# Mutating a minibinder at its interface with a LytTR regulator

The target is a LytTR family transcriptional regulator from Saprospirales.

Target sequence: MKMIKLPNEALPLRSRYGGITRPPHSGRKVALPTIDGFIFKRVEQIVLLEAEGNYTSLQFADGSQILVCKTLRNTENMLARHPQFIRIHRSYTINLNHLEKYIRGKGGYVVMENGRNISVSNSRKPMFMQALEYYFGKGEE

Starting binder sequence: MSVRLRNPVAYAEQAKRAVAHDRRALAEHIRNGMRGLSGGEYEERYDTLSDDLTTAQRLHRKALRTIAEQRAEDRRAAQQ

Co-folded model of the target and the binder:
């Protein structure tokens, strides 16, 4: 019998100190559906998700990349209980725990810890800024 | 600076297998024809499968370019 993920537990509470009340290192693996079957990866290793039609390409902290046989939205649904994932572009979802910096301005973009630069869609900038404030607790201290 | 992938060959193989899978799915749809489908249903599924194949082929080509780019970077690094 295949080991299944445990039922959804209480989500990590966000805090003013960077949004971590319960360390994610006690976290779970996600089962990623690929052409060859499932690949199991620790959620914390996921840096970003990139839409490619009905596929999603995931980039990992170790430099590996996995092609998932689900749309970006469906892949996000598999990760829905993990609050660190936020859509910043119609084609990109990032893990805030791997965010290096956000460059503001007309062509505002994030720099991810793996070196990727990704635009934040103009329409998503207000919600992105709210998510940063909530997740990292900016300005409340 | 471009993102350095640990195993770009393995990713290219994933993309290649996606191409093979999507090619077979489209071929099967064509072989089955409109049995049990309206003309609109047949065409819509055909377009979806065709788009999936086109996407997988683009991903495979991109993955092959990544391999070539990293090999070129490795050659330049070795000359330092």
């Amino acid at each position: 019998m295949k080991m299944i993920k445990l039922p959804n537990e209480a989500l990590p509470l966000r805090s003013r100190y960077g949004g971590i009340t319960r360390p994610p290192h006690s976290g779970r693996k996600v089962a990623l559906p690929t052409i060859d079957g499932f690949i199991f990866k620790r959620v914390e290793q996921i840096v970003l998700l990139e839409a490619e039609g009905n596929y999603t390409s995931l980039q990992f902290a170790d430099g590996s990349q996995i092609l998932v046989c689900k749309t970006l939205r469906n892949t996000e649904n598999m990760l829905a209980r993990h609050p660190q994932f936020i859509r910043i572009h119609r084609s990109y979802t990032i893990n805030l725990n791997h965010l290096e910096k956000y460059i503001r301005g007309k062509g505002g973009y994030v720099v991810m810890e793996n070196g990727r630069n990704i635009s934040v869609s103009n329409s998503r900038k207000p919600m992105f800024m709210q998510a940063l404030e909530y997740y990292f607790g900016k300005g409340e201290e | 600076m471009s993102v350095r992938l640990r195993n770009p060959v393995a990713y290219a193989e994933q993309a290649k297998r996606a191409v093979a899978h999507d090619r077979r799915a489209l071929a099967e749809h064509i072989r089955n024809g409109m049995r049990g489908l309206s003309g609109g249903e047949y065409e819509e599924r055909y377009d979806t499968l065709s788009d999936d194949l086109t996407t997988a082929q683009r991903l495979h080509r991109k993955a092959l370019r990544t391999i070539a780019e990293q090999r070129a970077e490795d050659r330049r690094a070795a000359q330092q």

Nothing was measured in a lab: every structure and effect described here is a computer prediction.

## Around the target's E52 and Y55

The first mutant changed the binder's V to R at position 3, R to M at 17 and R to G at 58. V3 had touched target R116, while R17 and R58 had formed salt bridges with target D36 and E52, respectively. Predicted binding was weaker, so the starting design stayed. M17 lay against target I35 and D36, and R3 hydrogen-bonded to target Q59 but sat near the positive R116. That repulsion may have hurt, as may G58, which gave up a salt bridge and is a poor helix former.

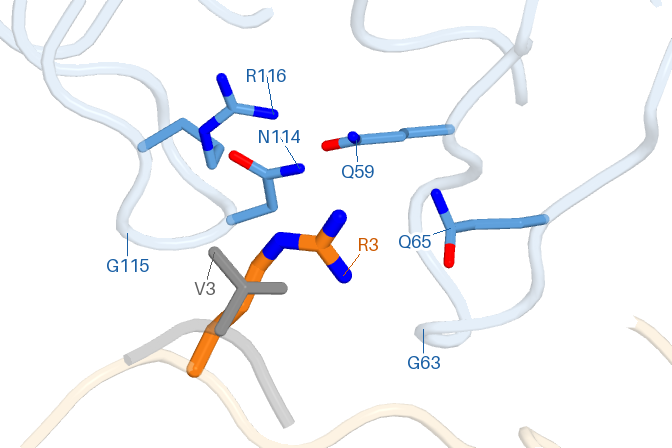
V to R at position 3 near target Q59 and R116, with the old side chain gray, the new one orange and target residues blue. The close-ups each come from a single predicted structure, whose polar contacts are dashed; only those that persist from model to model count as bonds in the text.

Next came T to K at position 55 and L to H at 59, in the second helix. Both old residues had touched target E52, and L59 also reached target Y55 and L67. Predicted binding weakened, and the pair was dropped. K55 only grazed target G53. H59 hydrogen-bonded to target E52 but left Y55, and binder R58 lost its salt bridge, probably a poor exchange.

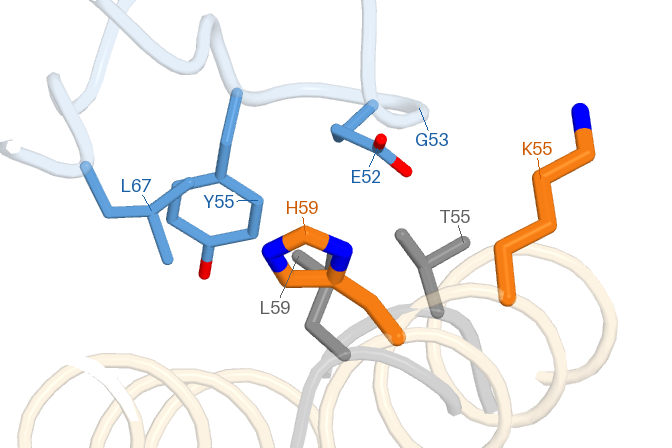
L to H at position 59 and T to K at 55, with target E52, G53, Y55 and L67.

In the first helix, Y to S at position 11 was paired with D to M at 22. Y11 had hydrogen-bonded to target S57 and covered Q65, I66 and L67; D22 had hydrogen-bonded to target Y55. Predicted binding was far weaker, and neither mutation was kept. The binder could not be placed reliably, perhaps because serine is too small to replace an aromatic ring.

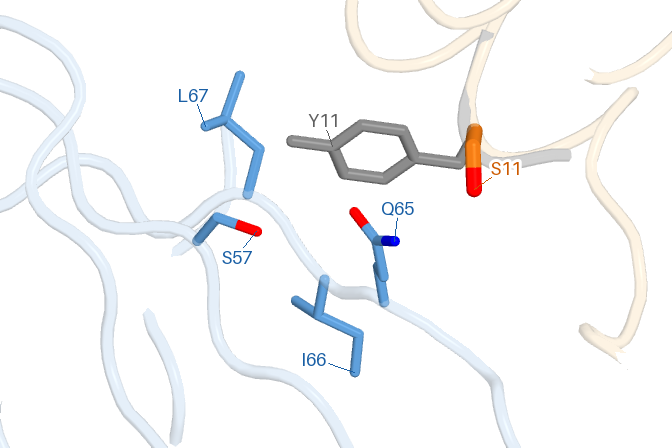
Y to S at position 11, with target S57, Q65, I66 and L67.

Another mutant combined A to L at position 18 with E to R at 43. A18 had touched target Y55, while E43 had no lasting contact. Predicted binding was stronger, making this the best design so far. L18 reached target I35 and L67 as well as Y55. Since R43 stayed off the interface, fuller hydrophobic packing is a plausible cause, though the mutations were not tested apart.

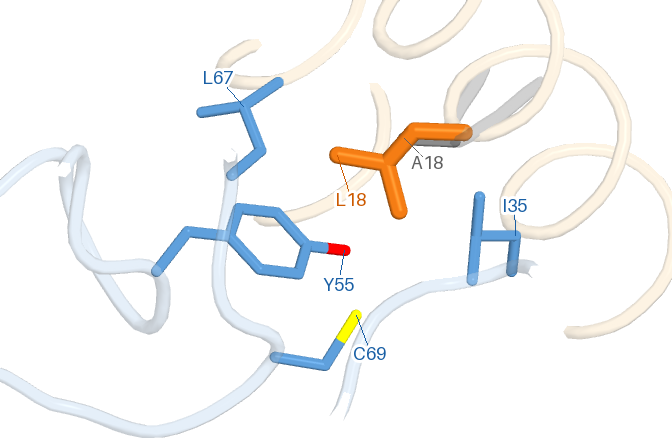
A to L at position 18, with target I35, Y55, L67 and C69.

That design then received D to F at position 51 and D to N at 52. D51 had lacked a steady partner; D52 had hydrogen-bonded to target N54 and touched Y55. The pair strengthened predicted binding and was carried forward. F51 rested on target G53 and N54, and N52 preserved the aspartate's contacts. Covering this loop may have helped, as may shedding negative charge near target E52.

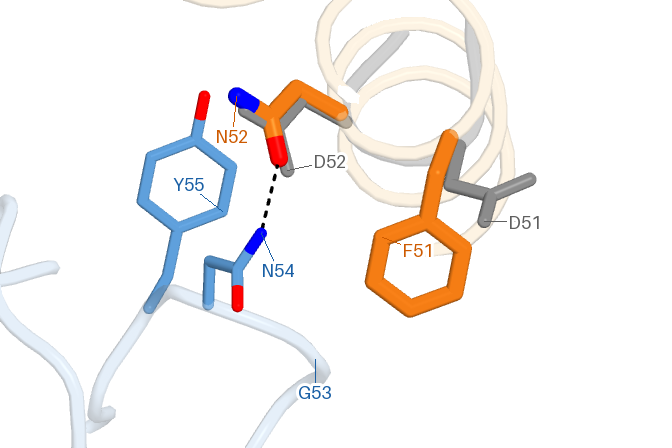
D to F at position 51 and D to N at 52, with target G53, N54 and Y55.

## The binder's N-terminal loop and the target's Q65 strand

V to R at position 3 was tried with A to L at 15 and M to R at 34. V3 had touched target N114 and R116, A15 had brushed target L67, and M34 had no regular partner. Predicted binding was about the same, and the mutations were left behind. L15 settled against target L67, but R3 faced the like charge of target R116. Binder Q14 switched hydrogen-bond partners, Y11 lost its hydrogen bond and K62 its bridge to target E52, so gains and losses may have cancelled.

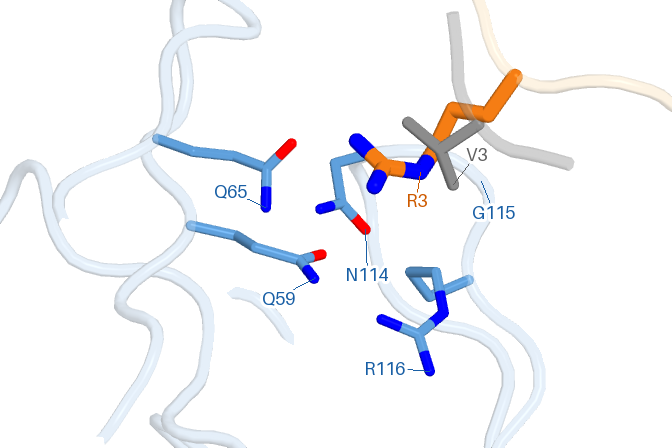
V to R at position 3, with target N114, G115 and R116.

The next mutations were L to Q at position 5, Y to N at 11 and R to W at 58. L5 and Y11 had lain on the target's Q65 strand, and R58 had paired with target E52. This mutant had weaker predicted binding and was discarded. Q5 and W58 made only glancing contacts, and N11 retained just target Q65. Thinner packing and the missing salt bridge probably both mattered.

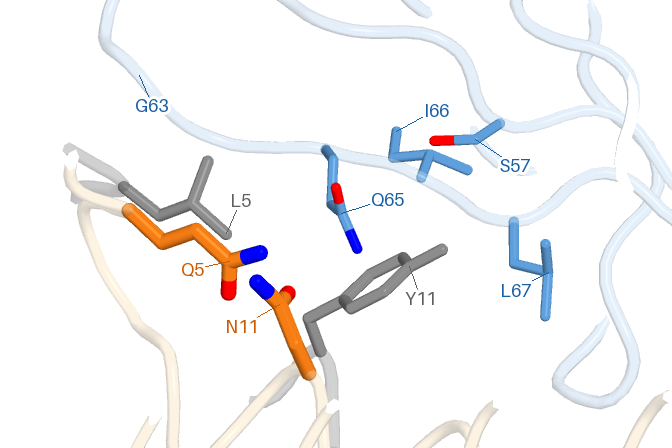
Y to N at position 11 and L to Q at 5, with target S57, G63, Q65 and L67.

Y to S at position 11 returned, now with L to M at 18. Y11 had spanned target S57 and Q65 to L67, while L18 touched target I35 and Y55. Predicted binding came out weaker than for the best design so far. M18 held those contacts and added target L67, whereas S11 scarcely reached target Q65, suggesting that the lost ring was the larger cost.

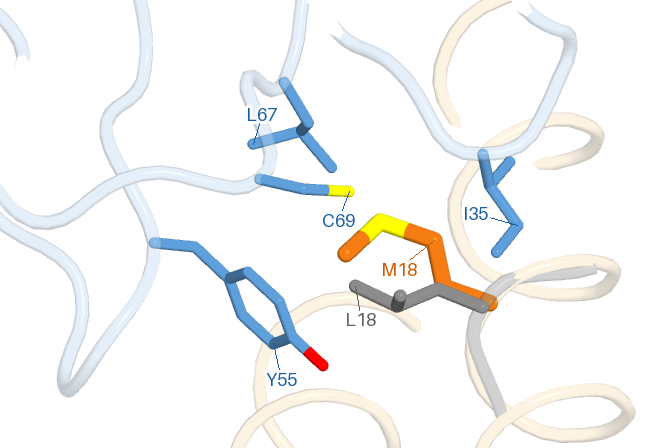
L to M at position 18, with target I35, Y55, L67 and C69.

A further mutant carried R to Y at position 6, F to L at 51 and K to P at 62. R6 had made a salt bridge to target D62 and a backbone hydrogen bond to G63. F51 had covered target G53 and N54, and K62 had bridged to target E50 and E52. Far weaker predicted binding ruled the set out. Y6 touched target G63 and S64 without either bond, L51 made little contact and P62 none that lasted. Proline may also have disrupted the second helix.

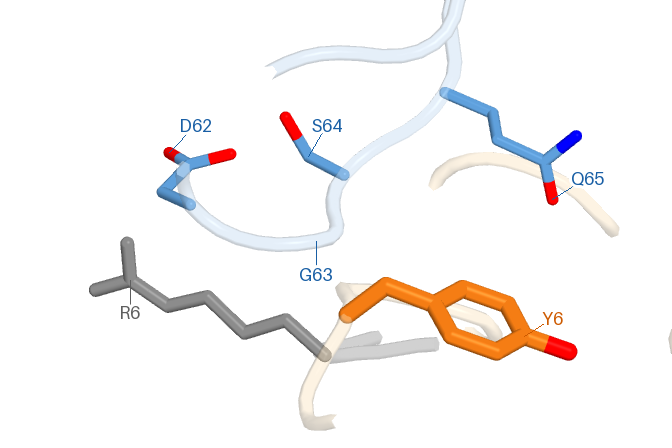
R to Y at position 6, with target D62, G63 and S64.

R to K at position 6 came with R to D at 58 and L to F at 59. R6 had held target D62 and G63, R58 had paired with target E52, and L59 had touched target E52 and L67. Predicted binding was much weaker, and the set was rejected. K6 reproduced the arginine's contacts, and F59 added target Y55 and S57. D58, however, lost the salt bridge and may have been repelled by target E52; the bulk of F59 could also have been a strain.

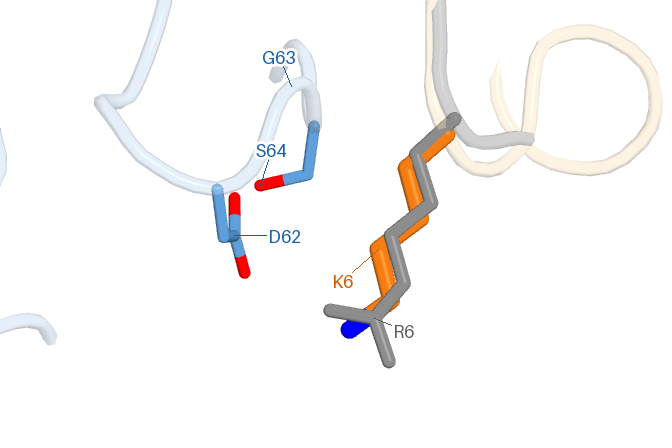
R to K at position 6, with target D62, G63 and S64.

## The helices over target I35, N54 and Y55

The following mutant changed L to M at position 5, R to Q at 17 and L to I at 18. L5 had touched target Q65, R17 had bridged to target D36, and L18 had met target I35 and Y55. Predicted binding grew stronger, and all three entered the best design so far. M5 stayed on target Q65, Q17 moved to target I35, and I18 contacted target I35, Y55, L67 and C69. Binder N7 also gained a hydrogen bond to the backbone of target Q65. Together, these gains apparently outweighed the lost salt bridge.

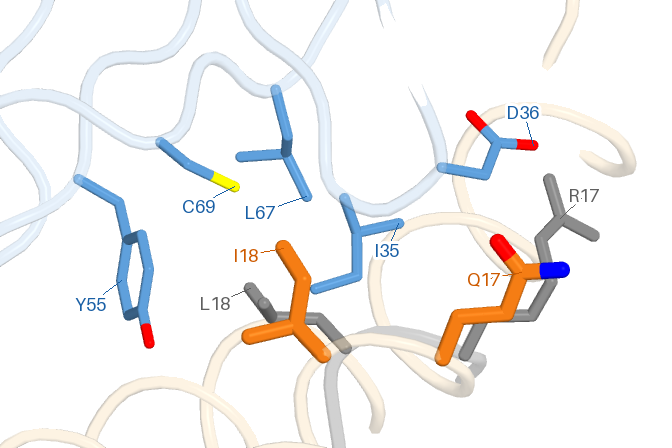
L to I at position 18 and R to Q at 17, with target I35, D36, Y55, L67 and C69.

The second helix then took F to Q at position 51, R to Q at 58 and L to K at 59. F51 had rested on target G53 and N54, and the other two had engaged target E52. Predicted binding became far weaker, and none was retained. No dependable arrangement emerged, but removing two hydrophobic side chains and a salt bridge plausibly loosened this helix's hold.

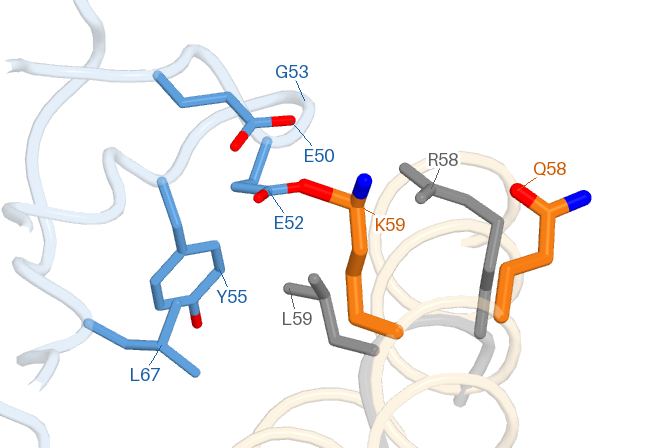
L to K at position 59 and R to Q at 58, with target E50, E52, Y55 and L67.

N to V at position 7 was combined with H to Y at 21 and N to Y at 52. N7 and N52 had hydrogen-bonded to target Q65 and N54, respectively, and H21 had touched target I35. The result was far weaker predicted binding, so the mutant was set aside. Its placement was too uncertain to read contacts from, though lost hydrogen bonds or crowding by the tyrosines could be responsible.

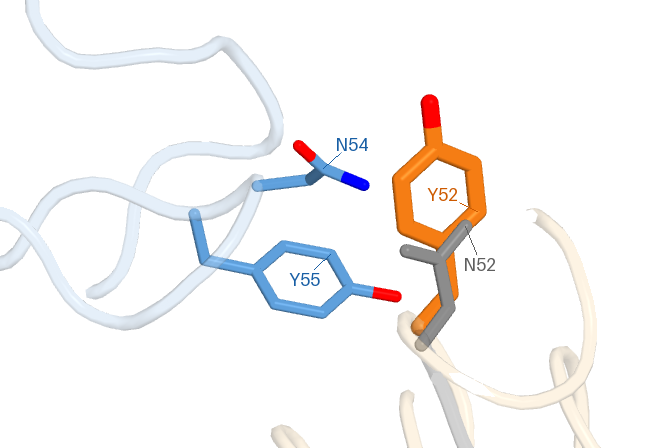
N to Y at position 52, overlaid on the earlier design's pose, with target N54 and Y55.

D to M at position 22 reappeared alongside T to D at 48. D22 had hydrogen-bonded to target Y55, and T48 had skimmed target N54. Predicted binding was essentially unchanged, and the best design so far stood. M22 only brushed target Y55 and D48 had no stable contact. A new backbone hydrogen bond between binder N52 and target Y55 may have compensated, or D22 may simply have contributed little.

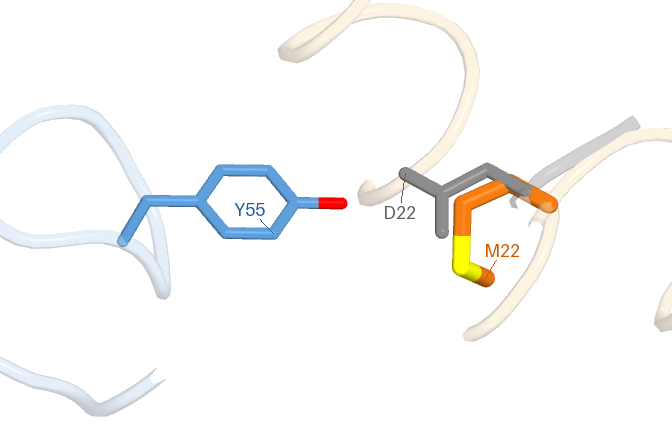
D to M at position 22, with target Y55.

Next were N to I at position 52 and K to I at 62. N52 had hydrogen-bonded to target N54 and leaned on Y55, while K62 had paired with target E52. Predicted binding weakened sharply, and both were dropped. The complex could not be modelled with confidence; a likely reason is that isoleucine's side chain can supply neither polar interaction.

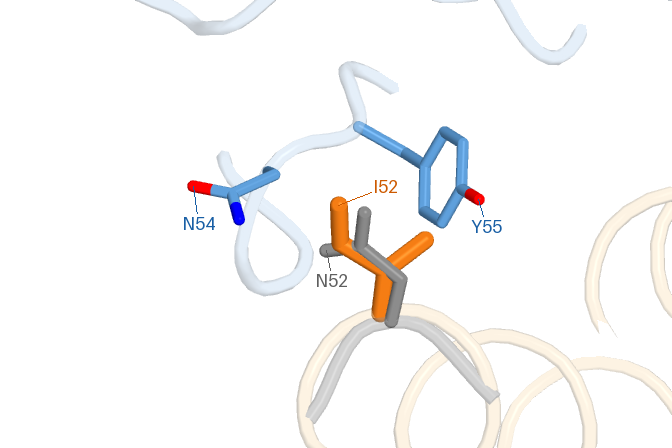
N to I at position 52, overlaid on the earlier design's pose, with target N54 and Y55.

## Along target S57, I66 and L67

R to M at position 6 was joined by Y to I at 11. R6 had contacted target D62 and G63, and Y11 had bonded to target S57 while covering Q65 to L67. With weaker predicted binding, this mutant was not adopted. M6 kept the backbone hydrogen bond to target G63. I11 still touched the strand but lost target S57, suggesting that hydrophobic contact alone may not replace tyrosine's flat ring and hydroxyl.

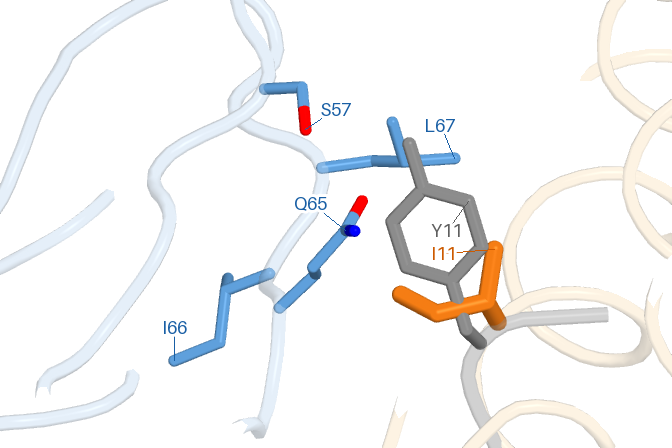
Y to I at position 11, with target S57, Q65, I66 and L67.

Y to F at position 11 was tested with Q to R at 14 and H to Q at 21. Y11 had hydrogen-bonded to target S57 and Q14 to the backbone of target L67, while H21 had touched target I35. Predicted binding was far weaker, and the mutations were discarded. Without a trustworthy structure, the effects of the missing hydroxyl, the longer arginine and the lost histidine could not be told apart.

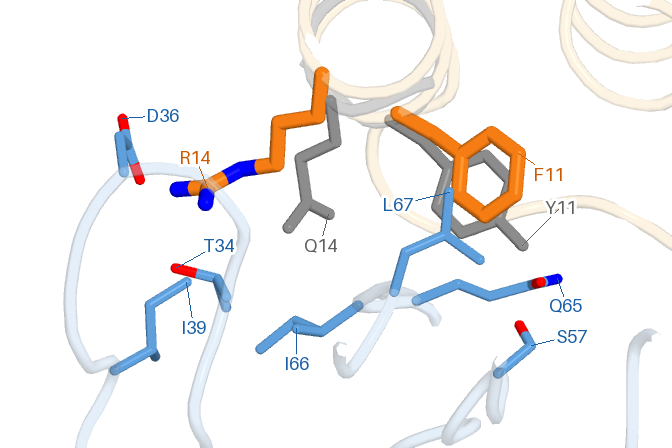
Y to F at position 11 and Q to R at 14, overlaid on the earlier design's pose, with target D36, S57, I66 and L67.

## What the target wants

The best design overall carried L to M at position 5, R to Q at 17, A to I at 18, E to R at 43, D to F at 51 and D to N at 52. Its interface was confidently modelled, and its predicted binding was far stronger than the starting design's.

Final binder sequence: MSVRMRNPVAYAEQAKQIVAHDRRALAEHIRNGMRGLSGGEYRERYDTLSFNLTTAQRLHRKALRTIAEQRAEDRRAAQQ

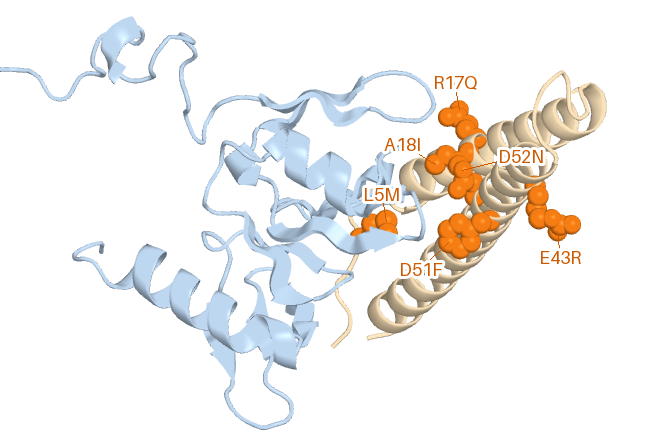
The final complex, with the target pale blue, the binder pale orange and side chains that differ from the start as orange spheres.

Because mutations came in groups, each position's role is an inference. The predictions favored a branched hydrophobic residue at binder position 18, against target I35, Y55, L67 and C69, and tyrosine at 11, reaching target S57 and the Q65 strand. Binder N7 and Q14 added amide hydrogen bonds to that strand's backbone. In the second helix, the predictions favored an aromatic ring at 51, a small hydrogen-bonding residue at 52, leucine at 59, and positive charges at 58 and 62 facing target E52. They disfavored mutants that replaced binder Y11 or R58, made position 59 polar, put bulky or hydrophobic residues at 52, or introduced glycine or proline into the second helix.